The antibody Fv covered a charged surface of the outer membrane protein assembly factor BamE from Candidatus Pelagibacteraceae, spanning two helical stretches, nearby loops and part of a sheet. All structures and binding outcomes described here were computed by a structure prediction model, and none was measured experimentally.

Target sequence: MNIFKKLTILMLIFFTTQCAYVDKEISKSQEKEKSILEQYLGKKSSSLKDRLGEPTNIIFNSPYKIYVYKKSQLIITCERRFYINPKKDIVEKFDSQNCINK

Starting Fv: VH: EVQLVESGGGLVQPGGSLRLSCAASGFTSSNNISHWVRQAPGKGLEWVGALLSSGKTVYNSNLKSRFTISRDTSKNTVYLQMNSLRAEDTAVYYCARDDGEFDEFLTEYWGQGTLVTVSS VL: DIQMTQSPSSLSASVGDRVTITCRASESVLRFLSWYQQKPGKAPKLLIYNAKFLKSGVPSRFSGSGSGTDFTLTISSLQPEDFATYYCKQYYGDHSTFGQGTKVEIK

In silico complex, binder last:
């Protein structure tokens, strides 16, 4: 096996190990995010305000009232959304985008 | 860089009052939940109460009637007003805050504490 | 208020031992439980949050597990610097409660 083939194999091994590491770190961050936000499921909208303060924006998009929380993290904006059943005044679901947890 | 500094501790007679202060610096989070925790000599930690982001205060049910938490937002300072003090209130009082960008309701950062001694 | 009961109240162990401390809540706190280490004359230090996540800078020999009412802190190989008192704290909702503490002594 010539030196070019050896170098190509070493680069592929290095690249695949870095991709696996990145995937593992992303999964850990998503698990932390989900674990933090799950505390609000089934709670009243006042629980969001007590803990997080006033939402950045409130969107009315049937069937939900949506509390939006935005935070700048370096060069990206973390956005968390809480979907509130307006009749029951409870948080039924959430999503997050570009949020990084410790 | 992040600091919490308690002050206002000292010797007070039973039935007296004392106000503790907690000055915060170096925090960049908009989350503003502050806690008081105490520890009697040789005993465990006891949560006293918290000032939530909404301005709502919540207390350990055994202490609610005698202790009040408040804030001066202009000075980034949280207070613990203690009234009708008893010997069992003798403790080191800590303030603690979450540095979370988003709410975890943790006591991640702690001051070094201030000693309150209630004695005749 | 939710009561937190730690077990044992104290223990003695040798360097290299596996140490297990348990904490039980009087009602479910989901995964909203943290562990703290306190050395004499010092403020408590956060080790683990949300039952199982290590705070940055905490050695990997510390681990947490559990959910609901039953939680465990494990030190896989006890070191001399791990002599301290350990506390669990529930933080479900807007109230918190500490366990009574577990003193870990090195033989």
């Amino acid at each position: 096996m010539n030196i070019f083939k050896k170098l190509t194999i070493l680069m592929l091994i290095f690249f695949t190990t870095q991709c696996a590491y990145v995937d593992k770190e992303i999964s850990k961050s998503q698990e932390k995010e989900k674990s933090i936000l799950e505390q609000y499921l089934g709670k009243k909208s006042s629980s969001l305000k007590d803990r997080l303060g006033e939402p950045t924006n409130i969107i009315f998009n049937s069937p939900y009232k949506i509390y939006v929380y935005k935070k700048s993290q370096l060069i990206i904006t973390c956005e968390r959304r809480f979907y509130i059943n307006p009749k029951k005044d409870i948080v039924e679901k959430f999503d997050s985008q570009n949020c990084i947890n410790k | 860089e992040v600091q919490l500094v308690e002050s206002g501790g000292g010797l007070v007679q039973p039935g007296g009052s004392l106000r503790l202060s907690c000055a915060a610096s170096g925090f960049t989070s908009s989350n503003n939940i502050s806690h008081w925790v105490r520890q009697a000599p040789g005993k465990g930690l006891e949560w006293v109460g918290a000032l939530l982001s909404s301005g709502k205060t919540v207390y350990n049910s055994n202490l609610k009637s005698r202790f009040t938490i408040s804030r001066d937002t202009s000075k980034n300072t949280v207070y613990l007003q203690m009234n009708s003090l008893r010997a069992e209130d003798t403790a080191v009082y800590y303030c603690a805050r979450d540095d979370g960008e988003f709410d975890e309701f943790l006591t991640e950062y702690w001051g070094q504490g201030t000693l309150v001694t209630v004695s005749s | 208020d939710i009561q937190m009961t730690q077990s044992p109240s104290s223990l003695s162990a040798s360097v290299g031992d596996r140490v297990t401390i348990t904490c039980r809540a009087s009602e479910s706190v989901l995964r909203f439980l943290s562990w703290y280490q306190q050395k004499p004359g010092k403020a408590p230090k956060l080790l683990i949050y949300n039952a199982k996540f290590l705070k940055s800078g905490v050695p990997s020999r510390f681990s947490g597990s559990g959910s609901g009412t039953d939680f465990t802190l494990t030190i896989s190989s006890l070191q001399p610097e791990d002599f301290a008192t350990y506390y669990c704290k529930q933080y479900y909702g807007d109230h918190s409660t500490f366990g009574q503490g577990t003193k870990v002594e090195i033989k």

Residues were numbered sequentially along each chain, without an antibody numbering scheme. Initially, CDR-H2 gathered around target D50, heavy I33, D103 and F105 lay against target R51, and heavy F102 rested on the sheet. The light chain followed the target helix from E31 to Q39. Each design was built on, and compared with, the current lead, at first the starting Fv.

The first design, R to Y at position 31 of the light chain, was predicted to bind more weakly. This CDR-L1 arginine had only grazed target S35, and the variant could not be placed reliably. A rigid, uncharged ring may have suited this polar helix poorly.

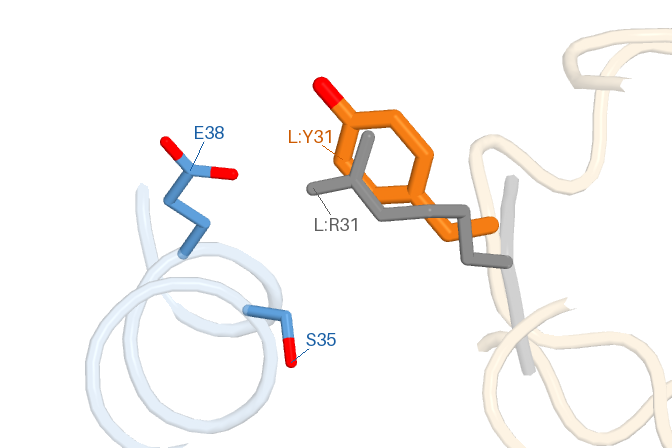
Light R to Y at position 31 near target S35 and E38, with the old side chain gray, the new one orange and target residues blue. Each close-up shows one of several predicted models, with close polar atoms joined by dashes; the discussion ignores those that don't recur across predictions.

Three edits came together next: S to W at position 54 and D to Y at position 103 of the heavy chain, and F to D at position 32 of the light chain. The design underperformed in silico and had no dependable pose. Heavy S54 had hydrogen-bonded to target D50, heavy D103 had lain against target R51 and L52, and light F32 against target Q39. Crowding by tryptophan was plausible, but no single edit could be blamed.

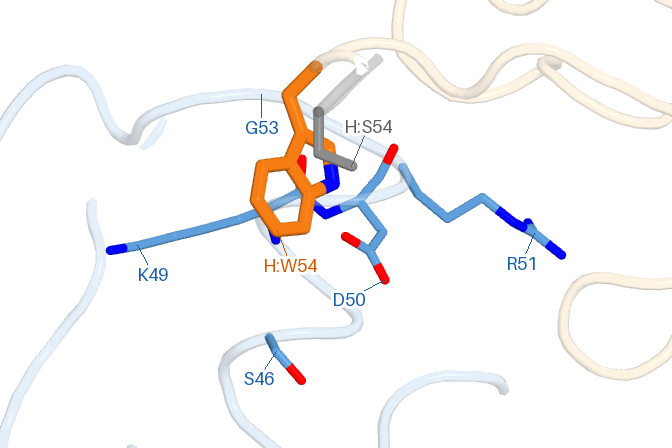
Heavy S to W at position 54, overlaid on the earlier pose, near target K49, D50 and R51.

E to D at position 104 of the heavy chain was predicted to be neutral. The glutamate had packed against target I36, whereas the shorter aspartate only brushed I36 and R51, and light Y49 gained contact with target K32. The extra reach of glutamate seemed dispensable, but the lead was unchanged.

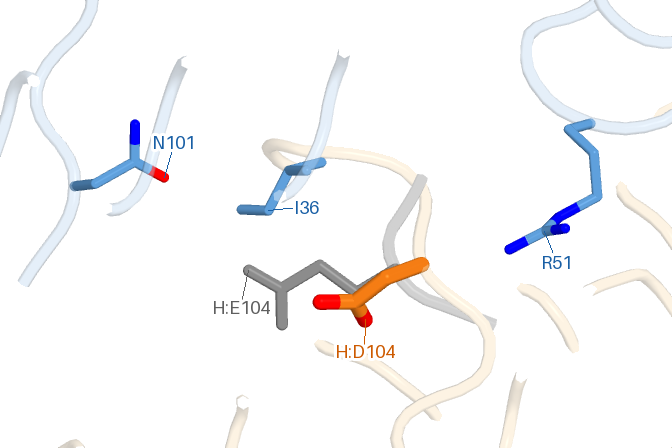
Heavy E to D at position 104 near target I36, R51 and N101.

Computed binding went down with I to L at position 33 and S to A at position 53 of the heavy chain, combined with F to Y at position 53 of the light chain. Heavy I33 had contacted target R51, heavy S53 had hydrogen-bonded to the backbone of target D50 and R51, and light F53 had rested on target E31 and K32. With no trustworthy pose, these conservative edits could not be disentangled.

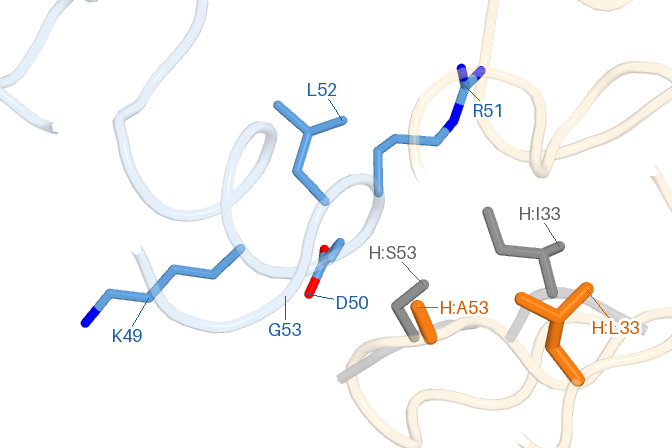
Heavy S to A at position 53 and I to L at position 33, overlaid on the earlier pose, near target D50, R51 and L52.

L to N at position 52 of the heavy chain was predicted to be severely damaging. The leucine had packed against target D50, and the variant found no reliable placement. Asparagine probably offered too little nonpolar surface to support this part of CDR-H2.

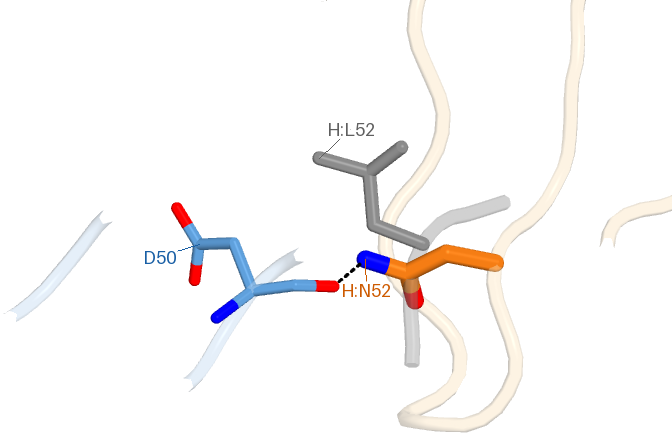
Heavy L to N at position 52 beside target D50.

With F to N at position 32 of the light chain, the design was predicted to bind more tightly and became the current lead. Both residues packed against target Q39, while heavy E101 lost its salt bridge to target K71. A small amide may have suited the polar neighbor better, although the contacts did not explain the gain.

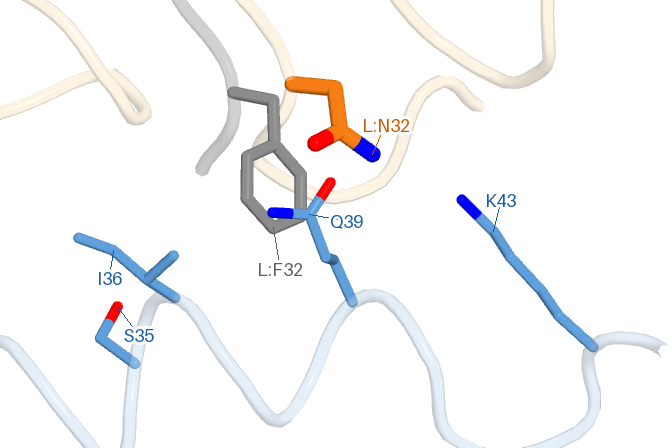
Light F to N at position 32 near target S35, I36, Q39 and K43.

N to Q at position 32 of the heavy chain left computed binding essentially unchanged. Neither amide made a lasting contact with the target from this CDR-H1 position, and the edit was not kept.

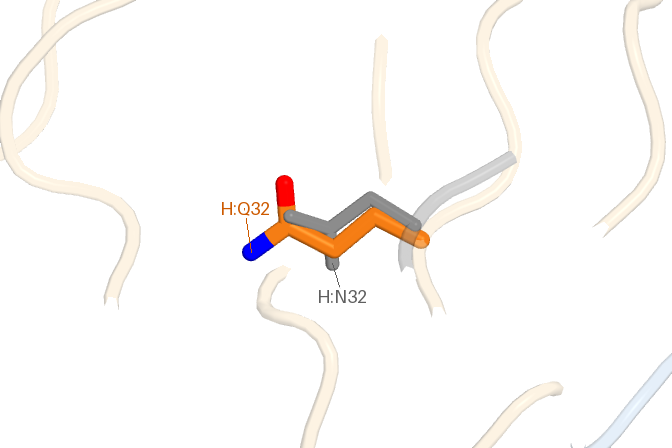
Heavy N to Q at position 32, with no target residue close enough to draw.

The next design combined heavy-chain edits L to Y at position 52, S to L at position 53 and G to Y at position 100, and it outperformed the current lead in silico. Heavy Y52 still packed against target D50. Heavy L53 kept the backbone hydrogen bond to D50 and exchanged serine's bond to target R51 for packing on target L52 and G53. Heavy Y100 just reached target R51, where glycine had made no steady contact. The pose shifted, moving heavy F105 from target R51 to I36. Added nonpolar contact may have helped, though no edit was isolated, and all three were carried forward.

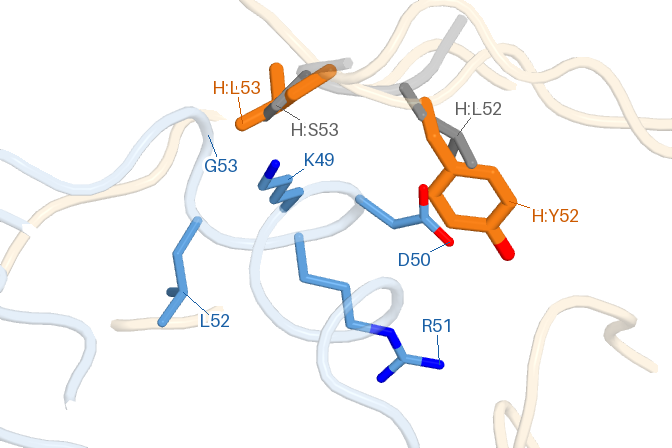
Heavy S to L at position 53 and L to Y at position 52 near target D50, R51, L52 and G53.

L to F at position 53 and Y to L at position 100 of the heavy chain, together with G to D at position 93 of the light chain, were predicted to be strongly deleterious. Heavy F53 kept its packing but lost the backbone bond to target D50, and heavy L100 packed on target R51. Light D93 lacked glycine's backbone bond to R51, and light Y91 lost its own. New salt bridges, from heavy D98 to target R51 and heavy E104 to target K32, apparently could not compensate.

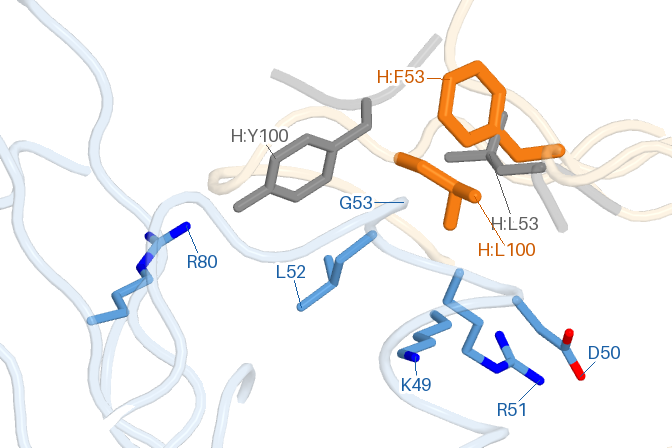
Heavy L to F at position 53 and Y to L at position 100 near target D50, R51, L52 and R80.

Computed binding fell sharply with S to I at position 54 of the heavy chain. Serine had hydrogen-bonded to and packed against target D50, whereas isoleucine merely skimmed target K49, D50 and G53. Light D94 also came near the like charge of D50. The carboxylate seemed to need a small hydrogen-bond donor here.

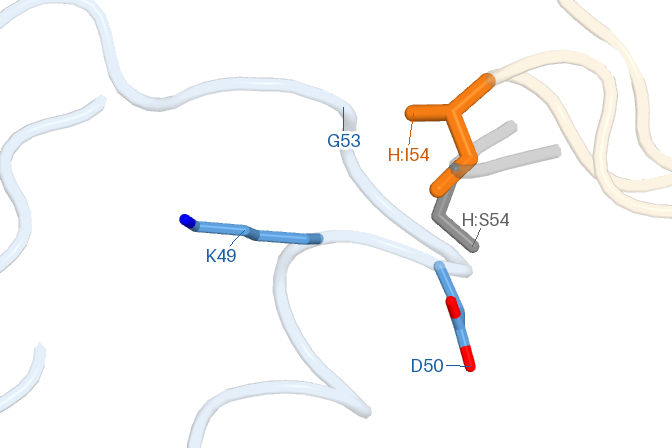
Heavy S to I at position 54 near target K49, D50 and G53.

F to W at position 102 of the heavy chain was predicted to be tolerated, without displacing the lead. Tryptophan preserved the packing on target K71, C78 and R80 and the backbone bond to R80, and also reached target Y69. Heavy D103 gained a backbone bond to target K102, but these additions brought no evident benefit.

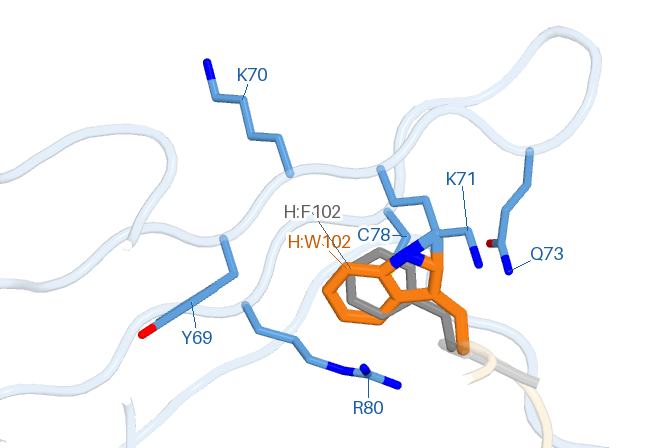
Heavy F to W at position 102 near target Y69, K71, C78 and R80.

A design with heavy-chain edits N to V at position 31, Y to R at position 52 and D to E at position 99 was predicted to bind more weakly. Heavy V31 gained contact with target L52, and position 99 stayed out of contact. Heavy R52 packed on target D50 as tyrosine had, but formed no salt bridge. Heavy K56 lost its salt bridge to D50, and light G93 its bond to target R51. These losses may have mattered, but could not be assigned to one edit.

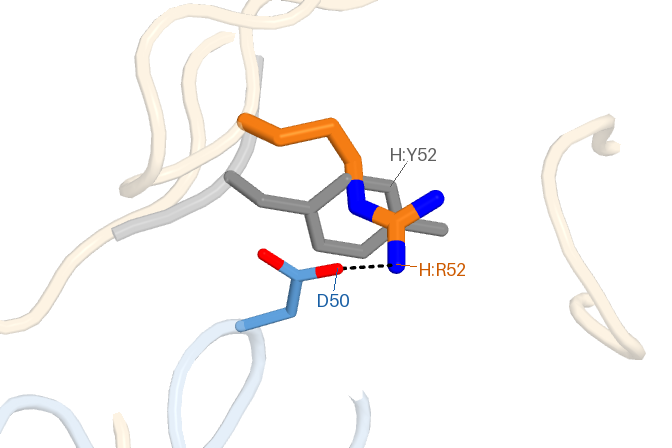
Heavy Y to R at position 52 beside target D50.

L to R at position 30 of the light chain was predicted to be advantageous, and this design became the current lead. Leucine had made no steady contact, whereas arginine hydrogen-bonded to the backbone of target L41. Its length and donor groups probably let CDR-L1 reach the loop beyond the helix.

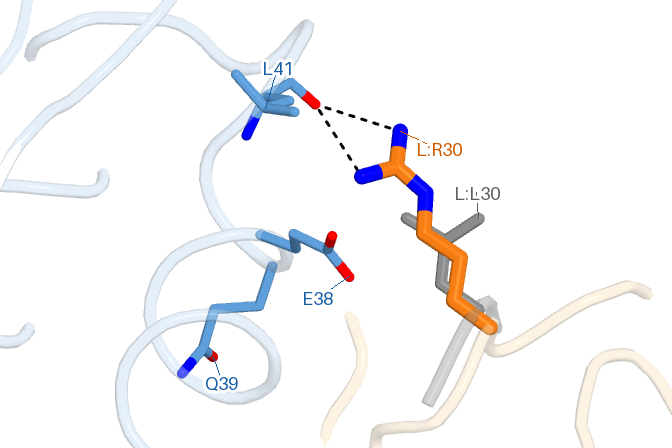
Light L to R at position 30 near target E38, Q39 and L41.

R to K at position 31 of the light chain was predicted to be neutral and was not adopted. By then the arginine formed a hydrogen bond to target S35 and a salt bridge to E38, while lysine only grazed S35. Given the earlier tyrosine result, a flexible, positive side chain may have mattered more than those particular bonds.

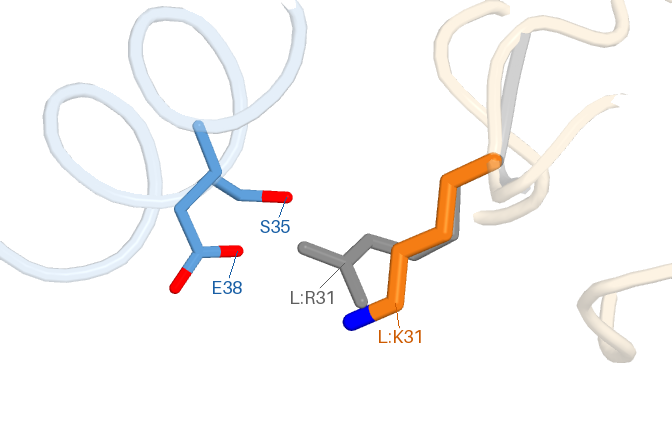
Light R to K at position 31 near target S35 and E38.

Computed binding barely moved with F to V at position 102 of the heavy chain, and the lead stood. Phenylalanine had covered target K70, K71, C78 and R80, with a backbone bond to R80. Valine instead packed on target I36, L37 and R80, and heavy Y100 lost contact with target L52. CDR-H3 seemed able to accommodate hydrophobic residues of quite different sizes here.

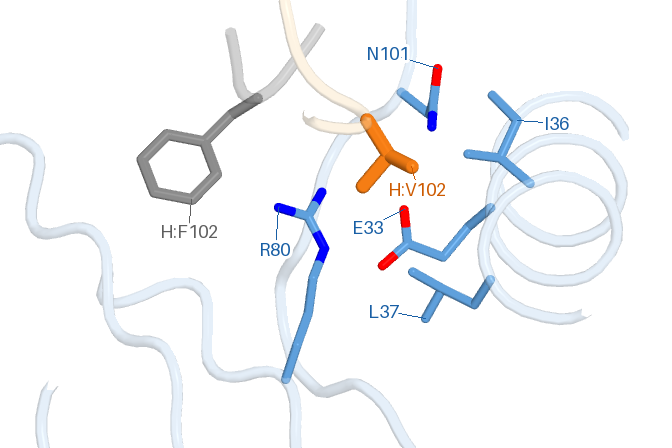
Heavy F to V at position 102, with the old binder overlaid on the new pose, near target I36, L37 and R80.

With Y to E at position 52 of the heavy chain, the design underperformed badly in silico. Tyrosine had packed against target D50, and the variant had no credible pose. Glutamate likely sacrificed that packing while placing a negative charge beside another.

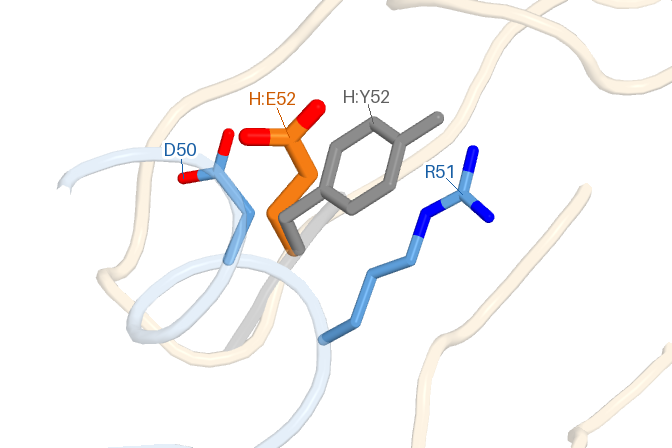
Heavy Y to E at position 52, overlaid on the earlier pose, near target D50 and R51.

The best design overall carried heavy Y52, L53 and Y100 with light R30 and N32. It had a confidently modelled interface and was predicted to bind far more tightly than the starting Fv.

Final Fv: VH: EVQLVESGGGLVQPGGSLRLSCAASGFTSSNNISHWVRQAPGKGLEWVGALYLSGKTVYNSNLKSRFTISRDTSKNTVYLQMNSLRAEDTAVYYCARDDYEFDEFLTEYWGQGTLVTVSS VL: DIQMTQSPSSLSASVGDRVTITCRASESVRRNLSWYQQKPGKAPKLLIYNAKFLKSGVPSRFSGSGSGTDFTLTISSLQPEDFATYYCKQYYGDHSTFGQGTKVEIK

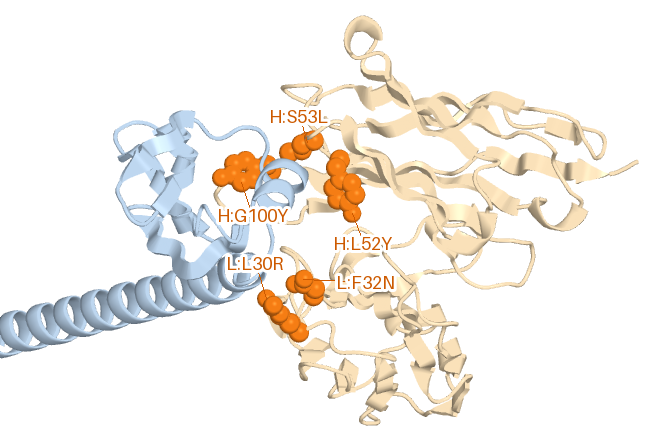
The final complex, with the target pale blue, the binder pale orange and side chains differing from the start as orange spheres.

Taken together, the predictions favored a close grip on target D50 and R51. Around D50, this meant a large, uncharged residue at heavy 52, a backbone hydrogen bond from heavy L53, a small donor at heavy 54 and a salt bridge from heavy K56. Target R51 was held by heavy I33 and the backbone of light Y91, Y92 and G93. CDR-H3 supplied hydrophobic cover, with heavy Y100 and F105 on target L52, while heavy 102 accepted phenylalanine, tryptophan or valine. Along the target helix and adjoining loop, the predictions favored polar light-chain residues: arginine at 30, arginine or lysine at 31 and asparagine at 32. They argued against asparagine or glutamate at heavy 52, a bulky hydrophobic residue at heavy 54, tyrosine at light 31, and combinations of edits that cost the backbone bonds to target D50 and R51.